The difficulty of this site is that it is greasy and polar at once. Exposed hydrophobic side chains lie close to acidic and basic ones, and a strand offers backbone groups that can hydrogen-bond. A binder has to cover the greasy part without stranding the polar part. The target is a DUF4307 domain-containing protein from Actinomycetota, and the binder is a nanobody. Every structure here, and every gain, loss or tie, was computed; none was measured.

Target sequence: MSVEFDYNDRYGIKPANRWRPVALSILIAGTAWLLWAGLHHARPEITSRLISFEVSSDREIVIRYEATRRDPDRKLTCTLVARDIEKLIVGQIDDVVPAGESQINRSTPIPTRNLAATASVLRCL
Starting nanobody: QVQLVETGGGLVQAGGSLRLSCAASGSIDSIKLVGWFRQAPGKEREFVATILWSNGRAYYADSVKGRFTISRDNGKNMVYLQMHSLKPEDTAIYYCAANERYNYLYDYYYDYWGQGTQVTVSS

Numbering runs sequentially along each chain, not by an antibody scheme. On the target, F53, V55, I85, L115 and A117 supply most of the hydrophobic surface, while E54, D58, E86 and K87 supply charge. In the starting model, the binder's CDR3 covered much of this surface, with CDR2 and a few framework residues at the edges. Each trial below was compared with the incumbent, the best design up to that point.

Trial 1 combined R57->K/Y104->M. In CDR2, R57 hydrogen-bonded to target N114; in CDR3, Y104 packed against I85, L115 and A117. The pair was predicted to strengthen binding and became the incumbent. K57 had no steady contact, while M104 kept all three of the tyrosine's neighbors. Binder Y109 also gained a hydrogen bond to the backbone of F53, and L52 lost its packing on D58. Methionine's flexible, greasy chain may suit this hydrophobic patch, though the pair cannot show which mutation helped.

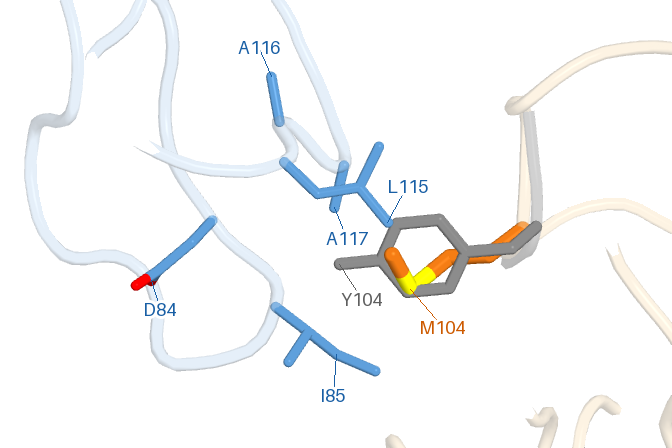
Y104->M beside target residues I85, L115 and A117, with the old side chain in gray, the new one in orange and the target in blue. Only one of the repeated predictions is pictured each time, with dashes for its possible hydrogen bonds; the description keeps to bonds found in a majority of the models.

Trial 2 combined Y102->R/N103->W, neighbors in CDR3. Y102 packed on V55, S56, S57 and L115 and made a backbone-to-backbone hydrogen bond with V55. The N103 side chain hydrogen-bonded to the backbone of F53 and V55 and packed on E54 and V55. Predicted binding was greatly reduced, and the incumbent stayed. The model gave no dependable placement, so no new contacts can be read. One possible reason is that arginine put a charge where the tyrosine had met a largely hydrophobic surface.

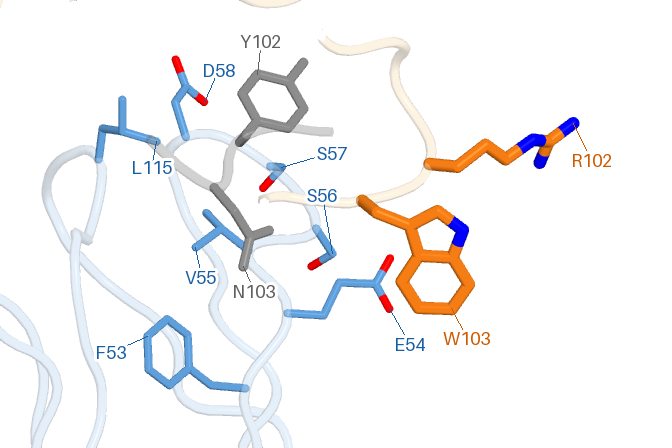
Y102->R/N103->W laid onto the earlier design's pose, near target residues F53, E54, V55 and L115.

Trial 3 combined L52->R/Y109->W. L52, in CDR2, only grazed target D58, and Y109, in CDR3, hydrogen-bonded to the backbone of F53. The pair was predicted to be severely damaging, so the incumbent was retained. With the binding pose left uncertain, the contacts cannot explain the loss. Arginine could in principle have paired with acidic D58, but any such benefit did not rescue the design.

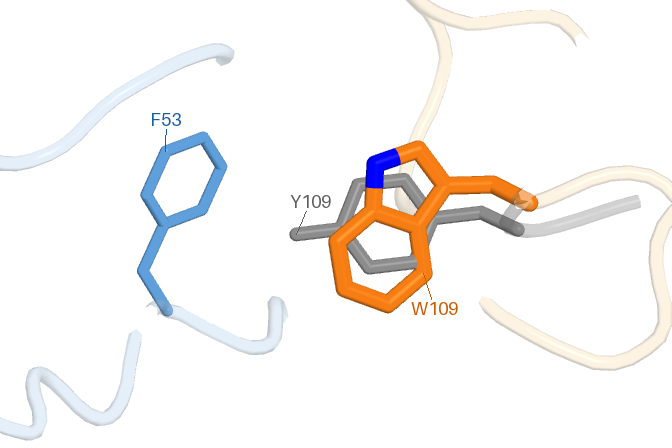
Y109->W beside target residue F53.

Trial 4 combined R101->Y/L105->F in CDR3. The R101 side chain lay against target E54, and L105 packed on I85 and A117. This design was expected to reduce affinity by a wide margin, and it was not carried forward. Its pose could not be trusted. Tyrosine lacks the positive charge that arginine presented to E54, which may have contributed, but the larger ring at 105 could equally have been at fault.

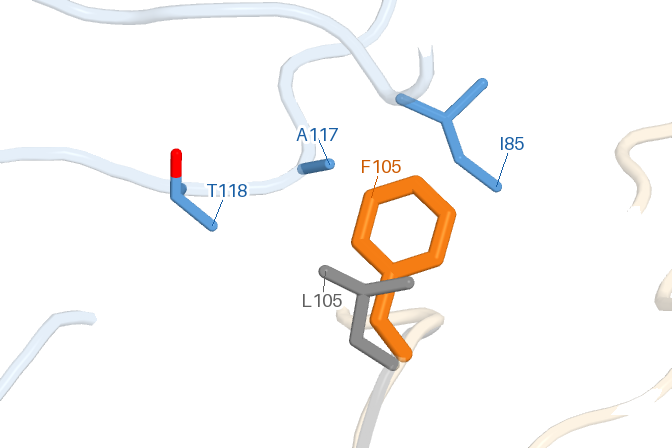
L105->F laid onto the earlier design's pose, near target residues I85, A117 and T118.

Trial 5 combined Y102->N/L105->I. Y102 still covered V55, S56, S57 and L115, with its backbone bonded to that of V55, and L105 still sat on I85 and A117. The pair was predicted to bind far more weakly, leaving the incumbent in place. Again the model did not settle on a reliable interface. Asparagine is smaller and more polar than tyrosine, so it may have covered the hydrophobic surface poorly.

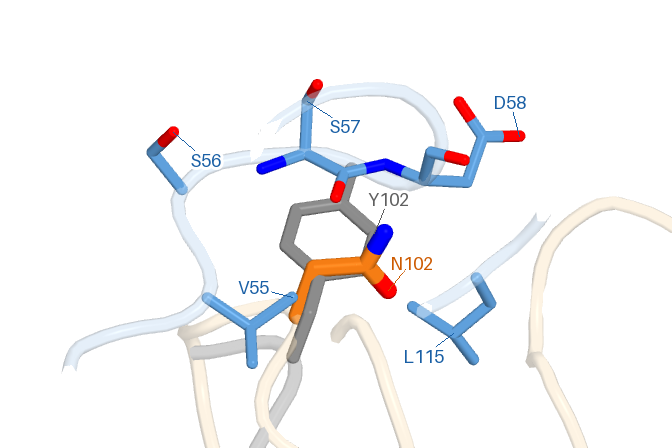
Y102->N laid onto the earlier design's pose, near target residues V55, S56, S57 and L115.

Trial 6 made L105->I alone, again replacing the leucine that packed on I85 and A117. It was predicted to weaken binding, and the incumbent stood. I105 kept A117 but lost I85. The two side chains are equally greasy, so the difference probably lies in shape. Because this loss was smaller than that of Trial 5, Y102->N probably accounted for part of the deeper drop there.

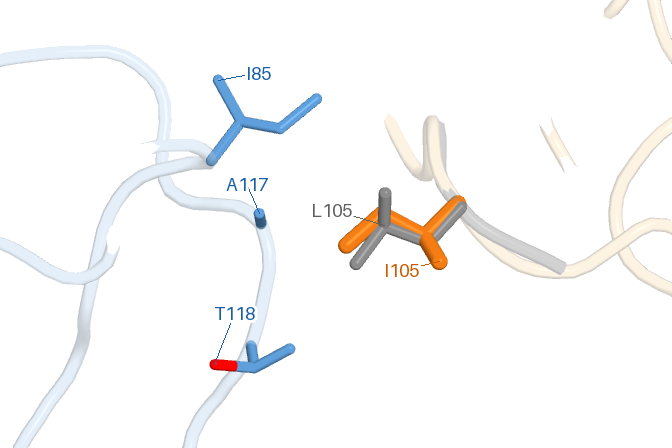
L105->I beside target residues I85, A117 and T118.

Trial 7 made Y102->I alone, at the tyrosine packed on V55, S56, S57 and L115. Predicted binding was reduced, and the design was set aside. I102 still packed on all four residues, though the backbone hydrogen bond with V55 was no longer seen. The contacts explain the drop only partly; isoleucine's branch close to the backbone may have fitted poorly.

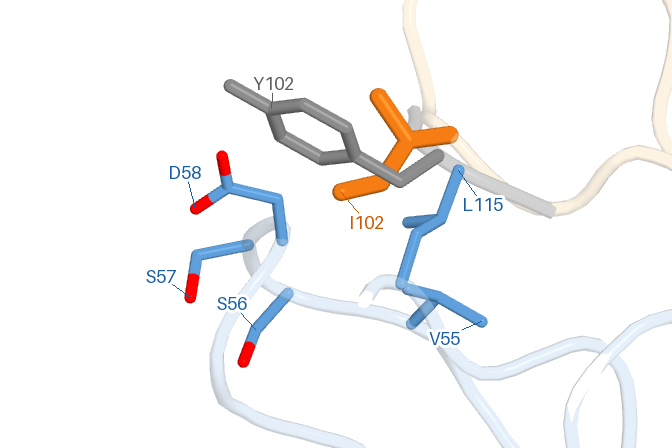
Y102->I beside target residues V55, S56, S57 and L115.

Trial 8 combined K57->R/E100->R. Neither K57, in CDR2, nor E100, in CDR3, had a steady target contact. Predicted binding was essentially unchanged, so the incumbent was kept. R57 recovered the hydrogen bond to N114, while R100 touched nothing steadily. The recovered bond brought no visible net benefit, although a small effect from one mutation could have been masked by the other.

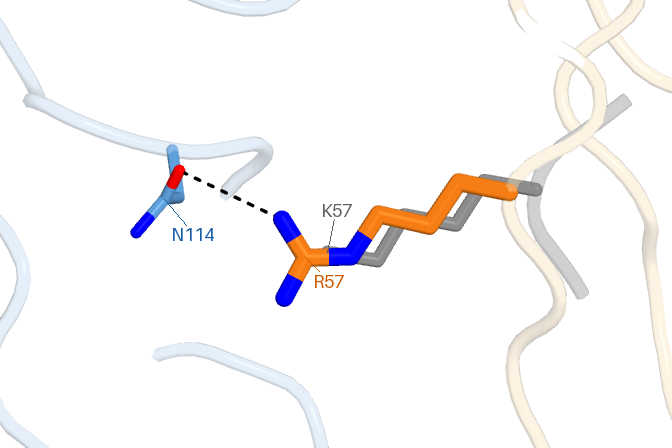
K57->R beside target residue N114.

Trial 9 combined N103->Q/Y106->R. N103 used its side chain to hydrogen-bond to the backbone of F53 and V55, and Y106 skimmed F53. The pair was predicted to be tolerated, with no meaningful change, and was not adopted. Q103 still packed on E54 and V55 but lost the hydrogen bonds; R106 made no steady contact, and Y109 lost its bond to F53. Glutamine remains polar, which may have softened the loss, though offsetting effects are also possible.

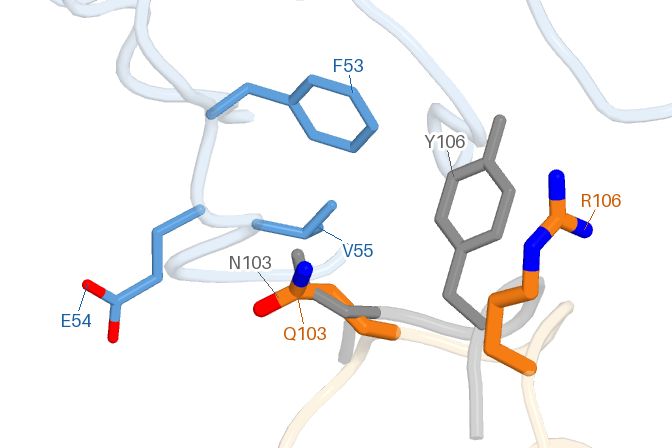
N103->Q/Y106->R beside target residues F53, E54 and V55.

Trial 10 combined Y102->L/Y109->N. Y102 packed on V55, S56, S57 and L115 and shared a backbone hydrogen bond with V55; Y109 hydrogen-bonded to the backbone of F53. The pair was expected to enhance affinity and became the incumbent. L102 kept V55, S57 and L115 but not S56 or the backbone bond. N109 had no steady contact, and M104 no longer packed on A117. The design improved despite fewer contacts, so the contacts do not explain the gain. Leucine is greasy without branching next to the backbone, which may have suited position 102, but the pair leaves the credit open.

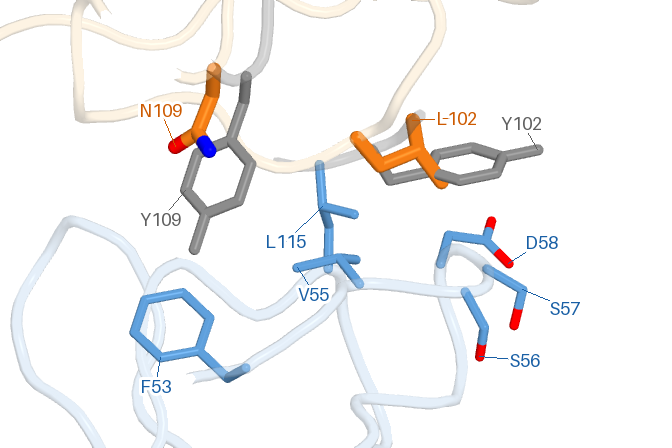
Y102->L/Y109->N beside target residues F53, V55, S57 and L115.

Trial 11 made M104->Y, restoring the original tyrosine where M104 packed on I85 and L115. The change was predicted to bind more weakly, and the incumbent stayed. Y104 itself touched I85, L115 and A117, L52 reached L115, and Y106 reached T118. Against that, Y59 lost I85, L102 lost L115, and the salt bridge between binder D62 and target K87 disappeared. The bulkier ring may have gained its own contacts at its neighbors' expense.

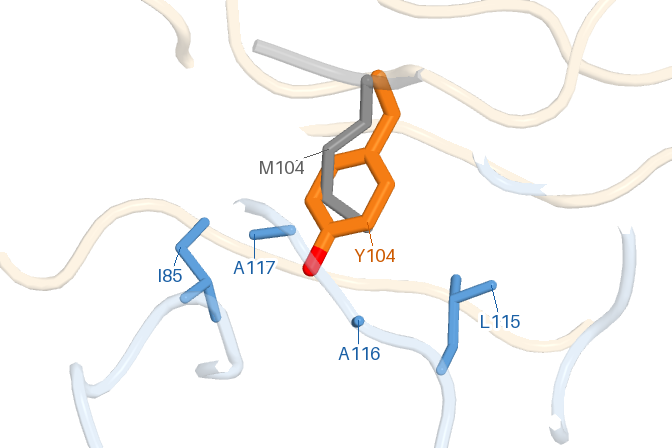
M104->Y beside target residues I85, L115 and A117.

Trial 12 combined N103->I/M104->A. The N103 side chain hydrogen-bonded to the backbone of F53 and V55, and M104 packed on I85 and L115. The outcome was a large predicted loss of binding, and the incumbent held. No trustworthy pose emerged. Isoleucine cannot replace asparagine's side-chain hydrogen bonds, and alanine is much smaller than methionine; either change could have hurt.

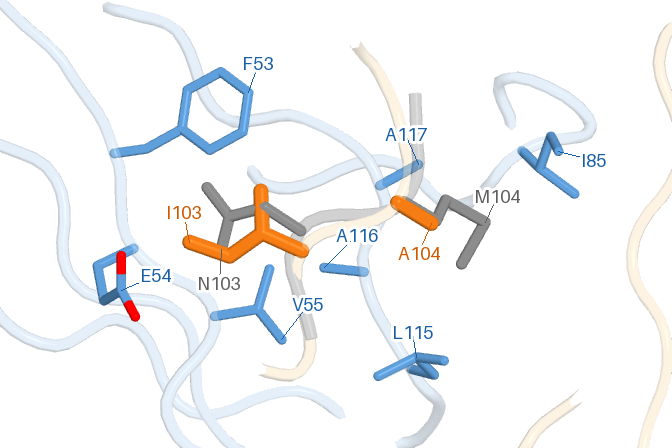
N103->I/M104->A laid onto the earlier design's pose, near target residues F53, V55, I85 and L115.

Trial 13 made N103->I alone, at the asparagine bonded to the backbone of F53 and V55. It was predicted to be highly damaging and was rejected. I103 merely skimmed F53, E54 and V55, while M104 regained A117. Losing a polar side chain beside polar backbone is the likely reason, and this mutation alone was enough for a large loss.

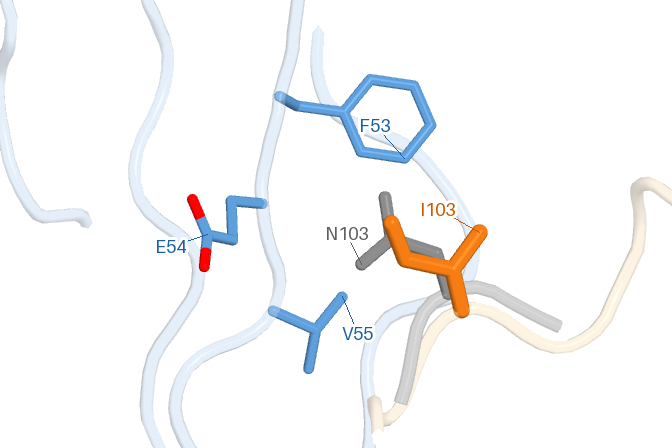
N103->I beside target residues F53, E54 and V55.

Trial 14 made E100->R alone, at a CDR3 position with no steady target contact. It was predicted to be advantageous and became the incumbent. R100 made no steady contact either, so the interface does not show why. Replacing a negative charge with a positive one may have helped generally near acidic E54, but the benefit had not appeared in Trial 8, where K57->R came with it and other CDR3 residues differed.

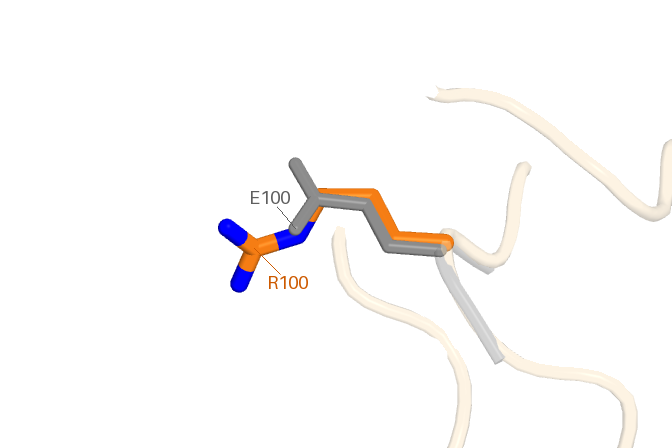
E100->R, with no target residue close enough to be drawn.

Trial 15 combined L102->T/L105->M. L102 packed on V55, S57 and L115, and L105 on I85 and A117. Predicted binding fell steeply, and the incumbent was unchanged. The pose was unresolved. Threonine is smaller and more polar than leucine, a plausible handicap on this surface, but the pair does not isolate it.

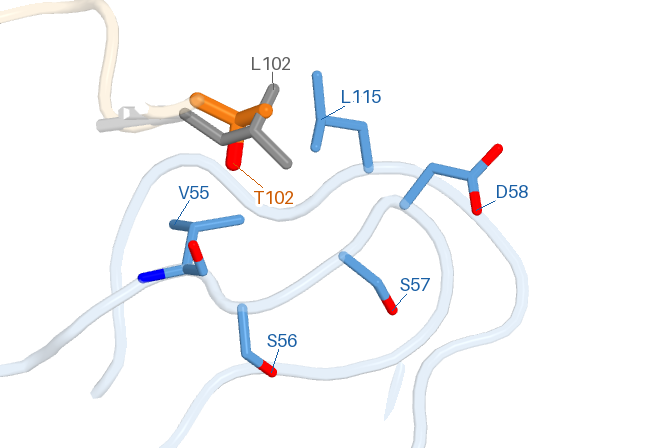
L102->T laid onto the earlier design's pose, near target residues V55, S56, S57 and L115.

Trial 16 combined R101->S/L102->F. R101 formed a salt bridge with E54, and L102 packed on V55, S57 and L115. The pair was predicted to weaken binding severely and was discarded. F102 covered V55, S56, S57 and L115, but S101 had no steady contact and N103 lost its hydrogen bond to F53. Serine has no charge to pair with E54, which probably mattered, though the phenylalanine may have contributed.

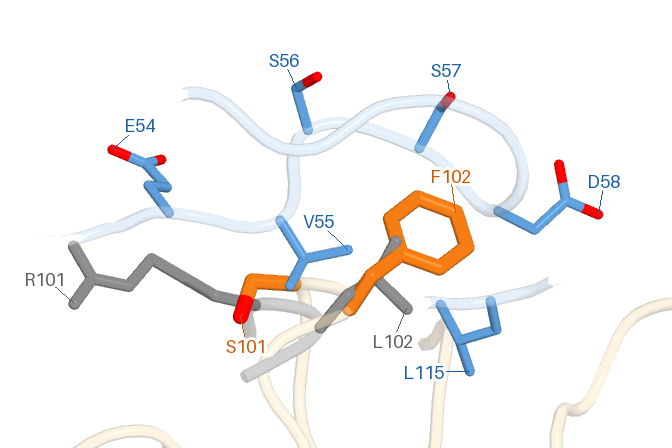
R101->S/L102->F beside target residues E54, V55, S57 and L115.

The best design was therefore the one from Trial 14, carrying K57, R100, L102, M104 and N109. It was predicted to bind far more tightly than the start, with moderate confidence in its modelled interface.

Final nanobody: QVQLVETGGGLVQAGGSLRLSCAASGSIDSIKLVGWFRQAPGKEREFVATILWSNGKAYYADSVKGRFTISRDNGKNMVYLQMHSLKPEDTAIYYCAANRRLNMLYDYNYDYWGQGTQVTVSS

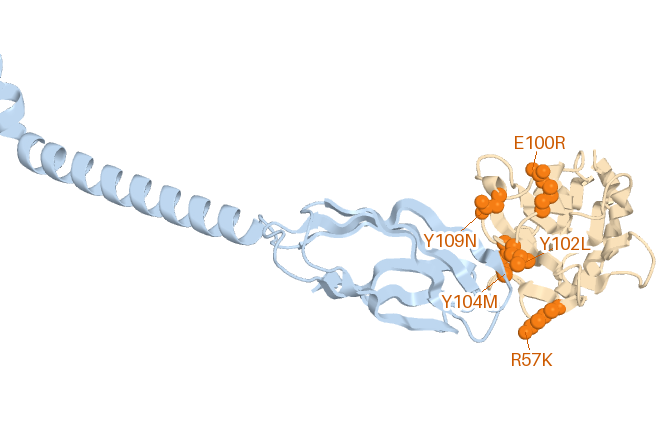
The whole final complex, with the target in pale blue, the binder in pale orange and the side chains that differ from the start as orange spheres.

The predictions favor a binder whose CDR3 carries most of the interface. Position 102 wants a medium-sized greasy side chain against V55, S57 and L115: leucine came with a gain, isoleucine alone lost ground, and the polar or charged replacements appeared only in failing pairs. Position 103 wants a polar side chain facing the backbone of F53 and V55. Asparagine is the safest choice, glutamine was tolerated in a pair, and isoleucine should be avoided.

At 104, flexible methionine was favored over tyrosine against I85 and L115. At 105, leucine should stay on I85 and A117; isoleucine alone was worse, while phenylalanine and methionine were tested only in failing pairs. Arginine at 101 is worth keeping opposite E54, since both pairs that removed it failed badly. Arginine at 100 helped in the later background, for reasons the contacts do not show.

Around the edge, F47 and Y59 add hydrophobic packing, while D62 and K65 pair with K87 and E86; none of these four was mutated. Positions 57 and 109 seem less demanding, since the best design makes no steady contact through either, though tryptophan at 109 failed alongside L52->R. Above all, the predictions advise against trading a well-fitted contact for sheer bulk, or a needed polar group for grease.